Scientist: The target is a DUF4440 domain-containing protein from Alphaproteobacteria: MSLSQPAELPRTFAVLWGARDALGLSQLFVEDGELLSLTGGAAQGRAAIAELMAGEFAGAFQRARLVTGRTRLRPIGSAVTVLMQRFVLSGLVDEAGQDAGRIGAVLCATLERLGPEDWQIVTAQFVVES

The starting design is a 93-residue minibinder: MQDELRKLLDEAQAEFERIDNSGDSAEEKARKATRLGRDLKRQYFAIRREGDAKDPNPTFDTKNKLFLILLRYINIQSKIETLLEEAGVAIAQ

Predicted starting complex, target first:
């Protein structure tokens, strides 16, 4: 699976995340892609990314919803784009099982163009806002 | 580190409930809640810093569990903030 352009990432990511599709999310990355996740996990490679995200969907994000906010794109030449995507995680449940409300987060993704309509994530990092 | 954090959060939750349910004035509740929130933040991150140093490469499962504990910390701090907002309204009246 690939993105035809970087601007497709926010919606595609949110759809796959909402579907708890860890494999699909991992396939947005290049084969040796890297993810630093909201839970602090550091995964290298599609298999590790899928494992990390599947664990999050089974645990910390079991009932969470990802809501898309503002998007910023910064092209670097014709072959690289840095994307900063604000998300809100809502419906969070804490370790005691209590409603924990919501947390703002930013996904910073660096995408590489591998073909005319083939963009993939090289690295992505989530940063929790305040 | 997880058990130490859980114990801290249990104690903070109990103290919050004692403040919230007390017959203290709004001003007294605000002072106690402010102190609780500040002390909780200091102690929580002191425990995290020490524990992170002892386990610098934790498993995904450990990271996941620590995030759930972090959410519990955030939830208690949010309750403290709500109490402070409620006390501020009462003091103004």
């Amino acid at each position: 699976m690939s993105l035809s352009q970087p601007a497709e990432l926010p919606r595609t990511f949110a759809v796959l995340w909402g579907a708890r599709d860890a494999l699909g999310l991992s396939q947005l990355f290049v084969e040796d892609g890297e993810l630093l996740s909201l839970t602090g996990g550091a995964a290298q490679g599609r298999a590790a990314i899928a494992e990390l995200m599947a664990g999050e969907f089974a645990g910390a994000f079991q009932r969470a919803r990802l809501v898309t906010g503002r998007t910023r794109l910064r092209p670097i030449g014709s072959a690289v784009t840095v994307l900063m995507q604000r998300f809100v995680l809502s419906g969070l449940v804490d370790e005691a099982g209590q409603d924990a409300g919501r947390i703002g987060a930013v996904l910073c993704a660096t995408l590489e163009r591998l073909g005319p309509e083939d963009w993939q994530i090289v690295t992505a990092q989530f940063v929790v806002e305040s | 580190m997880q058990d130490e954090l859980r114990k801290l959060l249990d104690e903070a939750q109990a103290e919050f409930e004692r403040i919230d349910n007390s017959g203290d004035s709004a001003e007294e509740k605000a002072r106690k809640a402010t102190r609780l929130g500040r002390d909780l933040k200091r102690q929580y991150f002191a425990i995290r810093r020490e524990g992170d140093a002892k386990d610098p490469n934790p498993t995904f499962d450990t990271k996941n569990k620590l995030f759930l504990i972090l959410l519990r910390y955030i939830n208690i701090q949010s309750k403290i903030e709500t109490l402070l907002e409620e006390a501020g309204v009462a003091i103004a009246q």

Where do they meet?

Colleague: Mostly along the binder's helix 3. Its F60 lies against the target around G41 and L52, and its F67 against target L38, T39, A60 and F61. Farther along, binder L68, L71, R72 and N75 meet the target loop that includes L92, D94, E95 and A100. R6, from binder helix 1, also reaches target E95. All structures and binding effects here are computed, not measured in a laboratory.

Scientist: For the first round, would L68I hurt the binder's grip?

Colleague: Yes, it is predicted to weaken binding greatly. L68 rests against target A60 and E95, with a backbone-to-backbone hydrogen bond to E95. With isoleucine, the binder has no reliable placement. Branching closer to the backbone may fit this arrangement poorly, and the starting design stays.

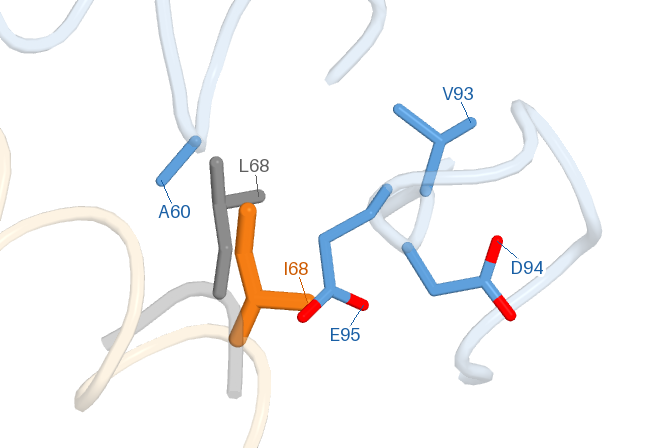
L68I beside target A60, V93, D94 and E95, with the old side chain gray, the new one orange and target residues blue. These views use one predicted model apiece and draw its polar contacts as dashes; only those that persist from model to model count as bonds in the text.

Scientist: Does I74F retain, exceed or fall short of the starting design's binding?

Colleague: It exceeds it in the predictions. Neither residue at this helix 3 position keeps a steady hold on the target, and binder R72 loses its salt bridge to target E95, so the contacts don't explain the gain. I74F is carried forward.

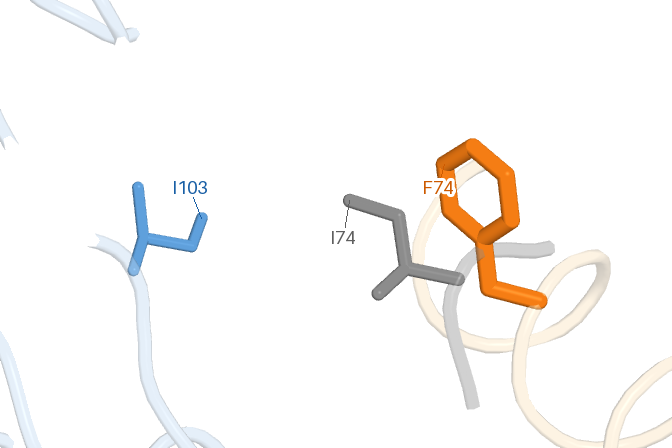
I74F, shown with target I103.

Scientist: I'm worried that F60Q, L68I, L71A and F74I together might wreck binding. Should I be?

Colleague: No, predicted binding improves, and the binder shifts on the target. F60's broad packing gives way to Q60 hydrogen bonding with target T39 and touching G55. Position 68 leaves target E95 and now meets L92, V93 and D94 as well as A60. Position 71 trades target L92, D94 and A100 for I103, which the restored I74 also touches. Binder K65 gains a salt bridge to target E95.

A smaller residue at 71 may let the helix settle where isoleucine fits at 68, though no substitution can be credited alone. This becomes the best design so far.

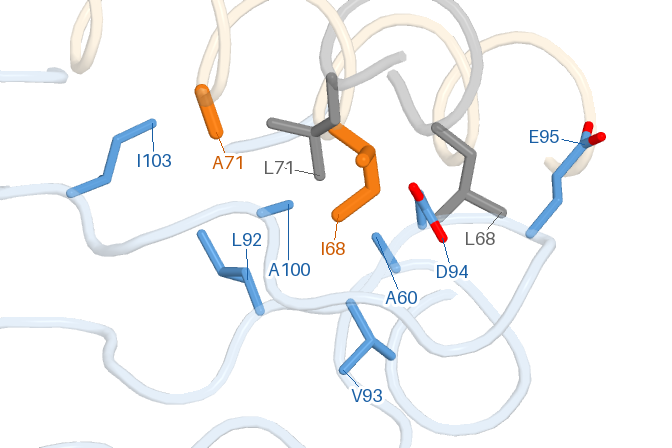
L68I and L71A among target A60, L92, V93, D94, E95, A100 and I103.

Scientist: Would F67H loosen that new design's hold?

Colleague: Yes, modelled binding drops sharply. F67 sits in a largely hydrophobic pocket of target L38, T39, F61, L89, L92 and I103, while the histidine variant finds no dependable pose. A smaller, more polar ring probably suits that pocket badly. F67 stays.

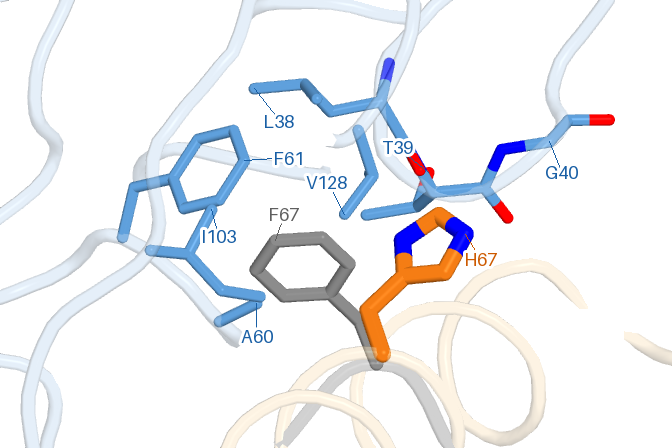
F67H laid onto the earlier design's pose, near target L38, T39, F61 and I103.

Scientist: How does a variant with Q60M, K63E, K65R and I74M compare with the best design so far?

Colleague: Its predicted binding falls short, so it is set aside. M60 touches target L52 and G55 but lacks glutamine's hydrogen bond to T39. E63 only grazes target T39, G40 and G41, where lysine packs. R65 keeps the salt bridge to target E95, and M74 reaches beyond target I103 to V128 and S130. The losses at 60 and 63 may outweigh that added reach, but this round doesn't separate them.

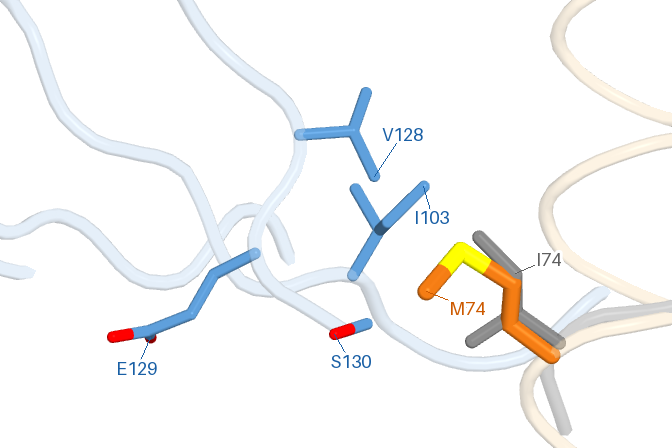
I74M beside target I103, V128, E129 and S130.

Scientist: Should I be concerned about combining I68L, R72A, I74V and N75Y?

Colleague: Yes, binding is predicted to be far worse. In the best design so far, I68 lies against target A60 and L92 through D94, I74 meets target I103, and R72 just brushes target A100. N75 touches target G101 and hydrogen bonds to the backbone of R102. The variant cannot be placed with confidence, so the cause is unclear, and none of these substitutions is kept.

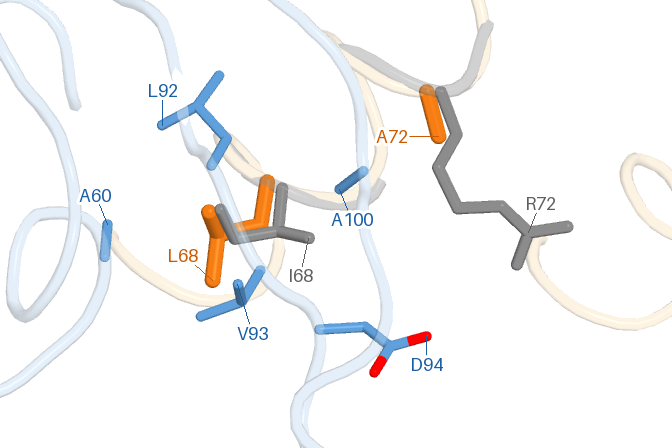
I68L and R72A laid onto the earlier design's pose, with target A60, L92, V93, D94 and A100.

Scientist: Would Q2K, N64Q, K65V and N75F hurt the grip?

Colleague: Yes, they are expected to weaken it. Binder position 2 has no lasting contact either way. Q64 keeps asparagine's hydrogen bond to the backbone of target G55 and adds another to that of A60. However, V65 gives up the salt bridge to target E95, and F75 loses the hydrogen bond to target R102. Removing those polar links plausibly costs more than Q64 adds. The set is dropped.

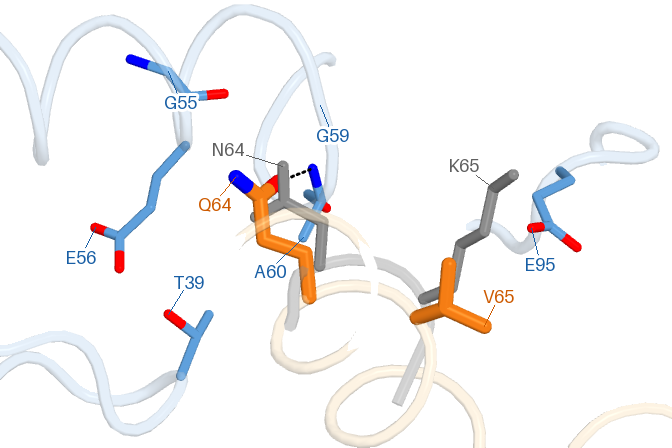
N64Q and K65V with target T39, G55, E56, G59, A60 and E95.

Scientist: Take Q2R, R6K, N64F and K65I. Does that match, beat or trail the best design so far?

Colleague: It trails in computed binding and isn't kept. R2 comes just within reach of target E95, while K6 and I65 both lose their predecessors' salt bridges to it. F64 spreads over target T39, G55, E56, G59 and A60, but cannot make asparagine's hydrogen bond. Binder Q60 also loses its bond to target T39. Wider packing seems a poor exchange for these polar contacts.

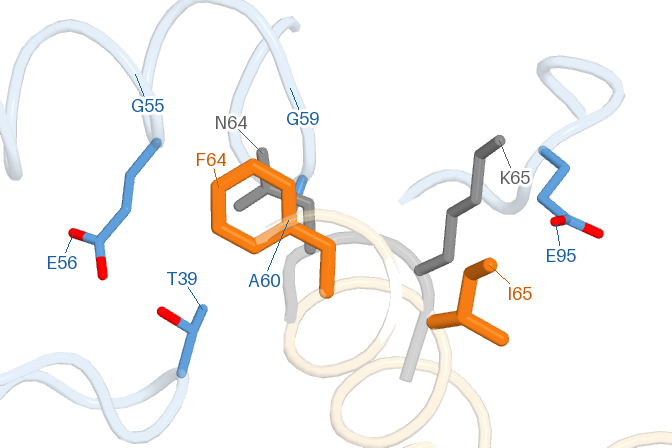
N64F and K65I with target T39, G55, E56, G59, A60 and E95.

Scientist: I'm worried about N64Y on its own. Should I be?

Colleague: Yes, the predicted loss is large. N64 hydrogen bonds to the backbone of target G55 and nestles against G59 and A60. Tyrosine bonds to the backbone of target E56 instead and lies against T39, G55 and E56, while binder A71 loses touch with target I103. The bulky ring may keep the helix from seating closely. N64 stays.

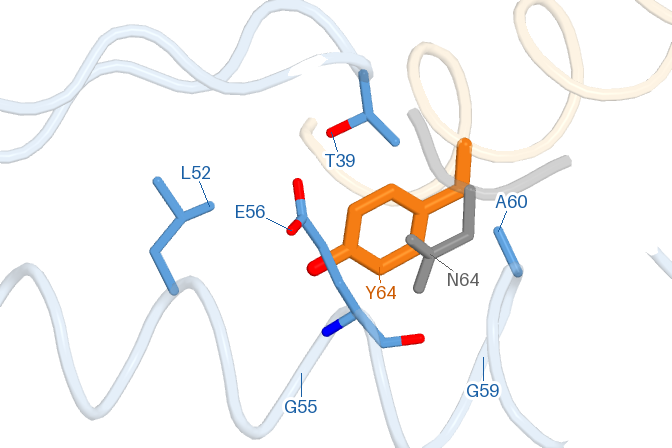
N64Y among target T39, L52, G55, E56, G59 and A60.

Scientist: Would R6K, K63M, K65R and N75Q weaken the interaction?

Colleague: No, binding is predicted to hold steady. K6 and R65 preserve the salt bridges to target E95, and M63 covers target T39, G40 and G41 as lysine does. Q75 hydrogen bonds to target D99 in place of R102, and binder Q60 switches its bond from target T39 to the backbone of L52. The replacements appear to do similar jobs, and the best design so far is unchanged.

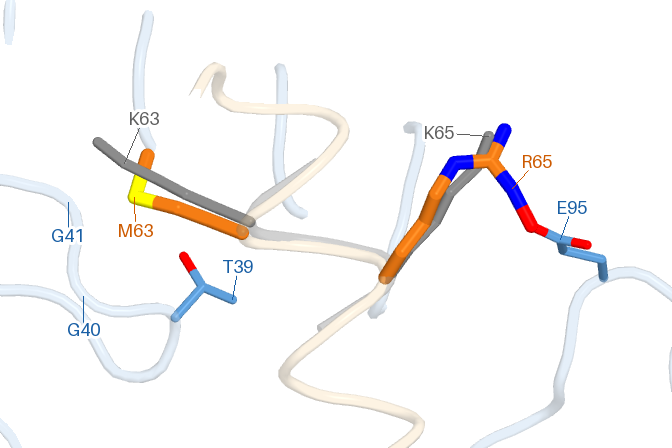
K63M and K65R beside target T39, G40, G41 and E95.

Scientist: Does A90E retain, exceed or fall short of that design's binding?

Colleague: It retains it, according to the predictions. Binder position 90 lies far along helix 3, where neither alanine nor glutamate makes steady contact with the target. That probably explains why the added charge matters so little. A90 stays.

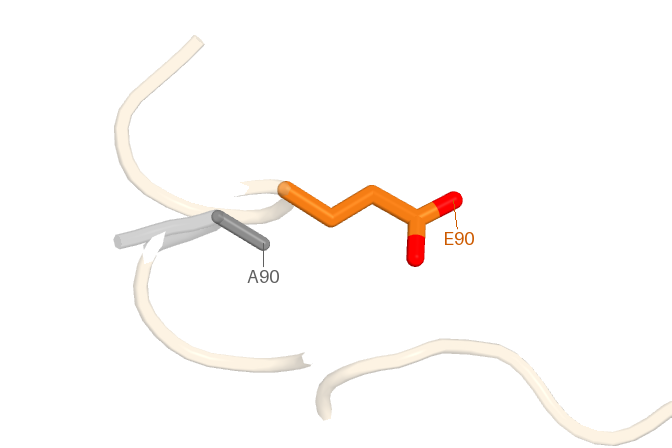
A90E, with no target residue close enough to be drawn.

Scientist: Is there reason to fear F67E?

Colleague: Yes, binding is predicted to worsen greatly. No reliable pose remains to replace phenylalanine's fit among target L38, F61, L89, L92 and I103. Burying a carboxylate among such nonpolar side chains means stripping away its water with little in return, which is the likely problem. F67 is kept.

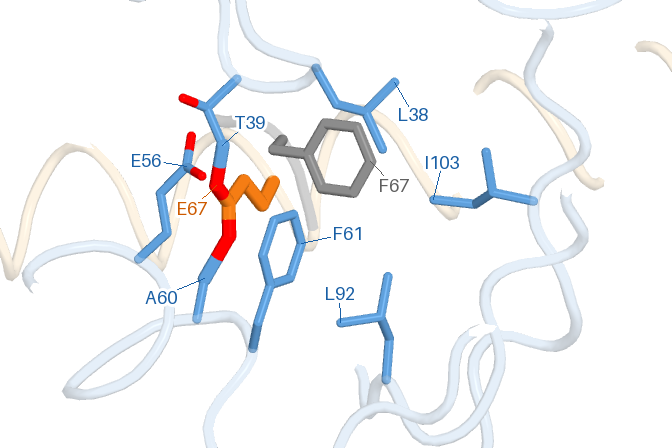
F67E among target L38, T39, F61, L92 and I103.

Scientist: Would R6S cost the binder any grip?

Colleague: No, modelled binding is about the same. Serine loses arginine's salt bridge from helix 1 to target E95 and makes no lasting contact of its own. That bridge looks dispensable, perhaps because binder K65 still pairs with the same glutamate. With no gain, R6 remains.

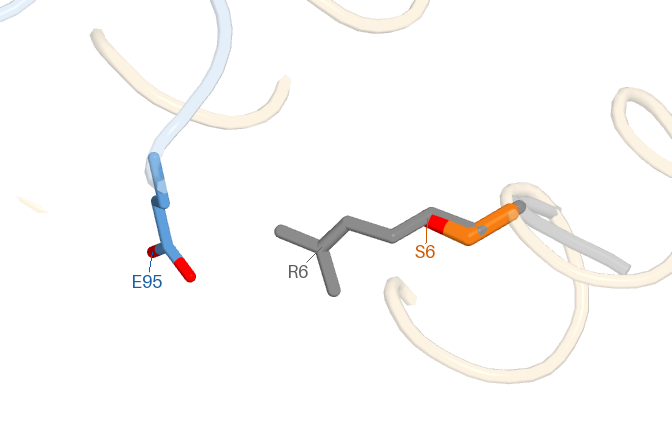
R6S, shown with target E95.

Scientist: Where does K63I stand against the best design so far?

Colleague: It falls far short in predicted binding. Lysine lies along target T39, G40 and G41, whereas isoleucine reaches only T39. Glycines leave their backbone exposed, and a long, flexible side chain can probably cover that surface better than a short, branched one. Lost charge is a less likely cause, since methionine is tolerated in the earlier combination. K63I is dropped.

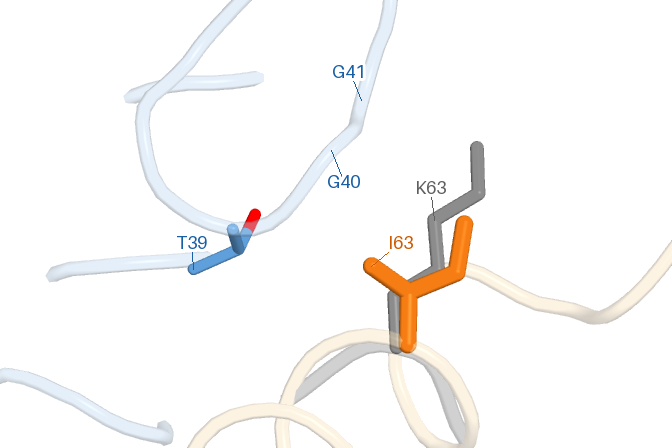
K63I beside target T39, G40 and G41.

Scientist: I'm uneasy about A71V. Could it wreck binding?

Colleague: No, it is predicted to leave binding much as it is. Valine keeps alanine's contact with target I103 and adds L92 and G101, but binder F67 loses touch with target L89. Those changes may offset each other, and A71 stays.

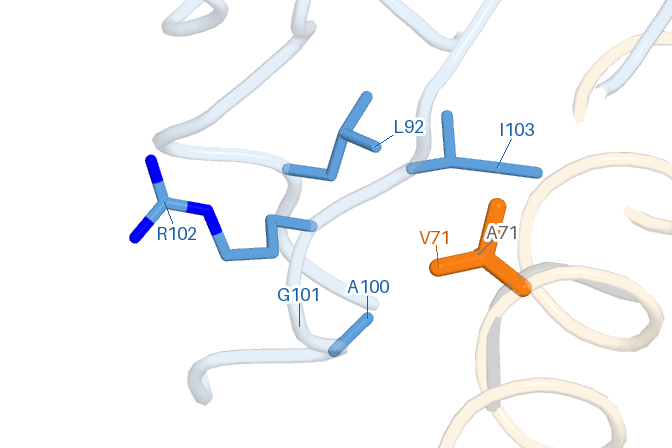
A71V among target L92, A100, G101, R102 and I103.

Scientist: Would F67L hurt the binder's hold?

Colleague: Yes, computed binding weakens, though less than with histidine or glutamate. Leucine still meets target L38, T39, F61 and I103 but misses L89 and L92, and binder A71 comes away from target I103. It seems to offer suitable chemistry with too little reach to fill the pocket. F67 remains.

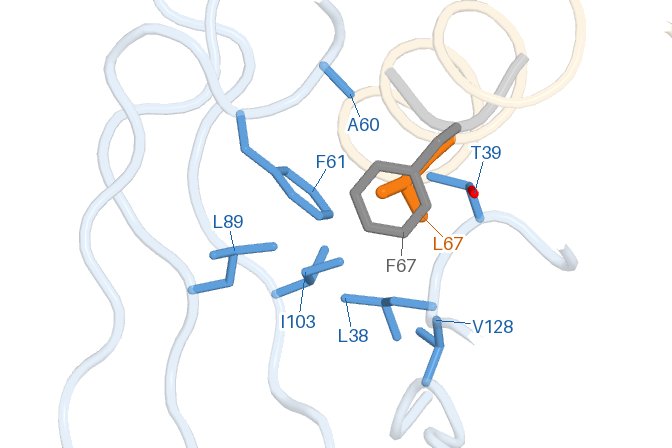
F67L among target L38, T39, F61, L89 and I103.

Scientist: Does K63R match, exceed or fall below the best design so far?

Colleague: It exceeds it in predicted binding. Arginine lies against target T39, G40 and G41, just as lysine does, so the contacts alone don't account for the gain. Its flat guanidinium group may rest better on the exposed glycine backbone. K63R is carried forward.

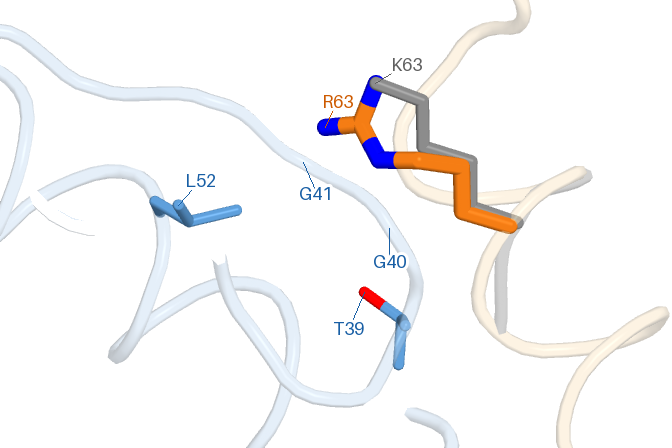
K63R beside target T39, G40 and G41.

Scientist: Should I worry about adding A71F to that?

Colleague: Yes, binding is expected to be much weaker. Where alanine touches only target I103, phenylalanine also meets L92, A100 and G101. But binder K65 loses its packing and salt bridge with target E95, and binder I68 parts from target L92. The ring probably acts as a wedge, gaining contacts while displacing its neighbors. A71 stays.

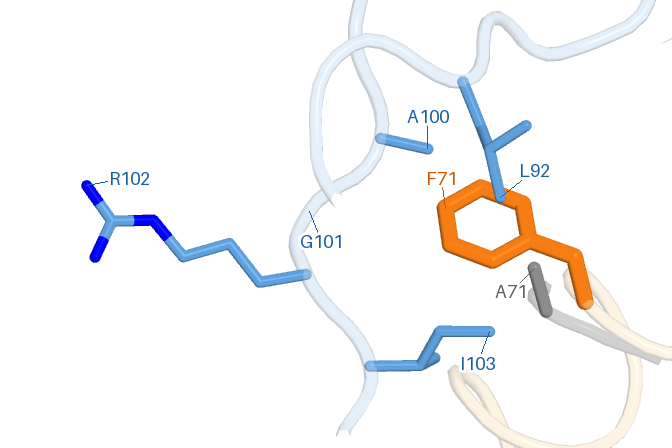
A71F among target L92, A100, G101, R102 and I103.

Scientist: Which design comes out best overall?

Colleague: The one carrying F60Q, K63R, L68I and L71A relative to the start. It is predicted to bind far better than the starting design, and its interface is modelled with confidence.

Its sequence is: MQDELRKLLDEAQAEFERIDNSGDSAEEKARKATRLGRDLKRQYFAIRREGDAKDPNPTQDTRNKLFIILARYINIQSKIETLLEEAGVAIAQ

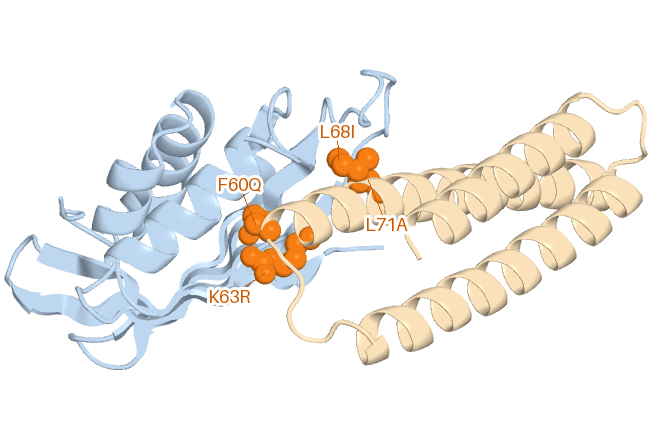
The whole final complex, with the target pale blue, the binder pale orange and side chains that differ from the start as orange spheres.

Scientist: So what does this target want from a binder?

Colleague: The predictions favor a helix anchored by phenylalanine at 67, filling the pocket of target L38, T39, F61, L89, L92 and I103. They favor a long side chain at binder position 63, arginine above the others tried, across target T39 to G41. Binder position 71 does best small, as alanine or valine. Isoleucine at 68 is favored in the company of Q60 and A71, although it fares badly alone in the starting design.

Around that core, the favored design has polar links: binder Q60 to target T39, binder N64 and N75 to the backbone of target G55 and R102, and binder K65 to target E95. The evidence for 60, 65 and 75 comes from combined substitutions, so it is less certain. Binder positions 6 and 90 tolerate the single changes tried.

The predictions argue against a polar or smaller residue at 67, a short branched one at 63, and aromatic bulk at 64 or 71. They also disfavor extra packing that comes at the expense of the neighboring hydrogen bonds and the K65 salt bridge.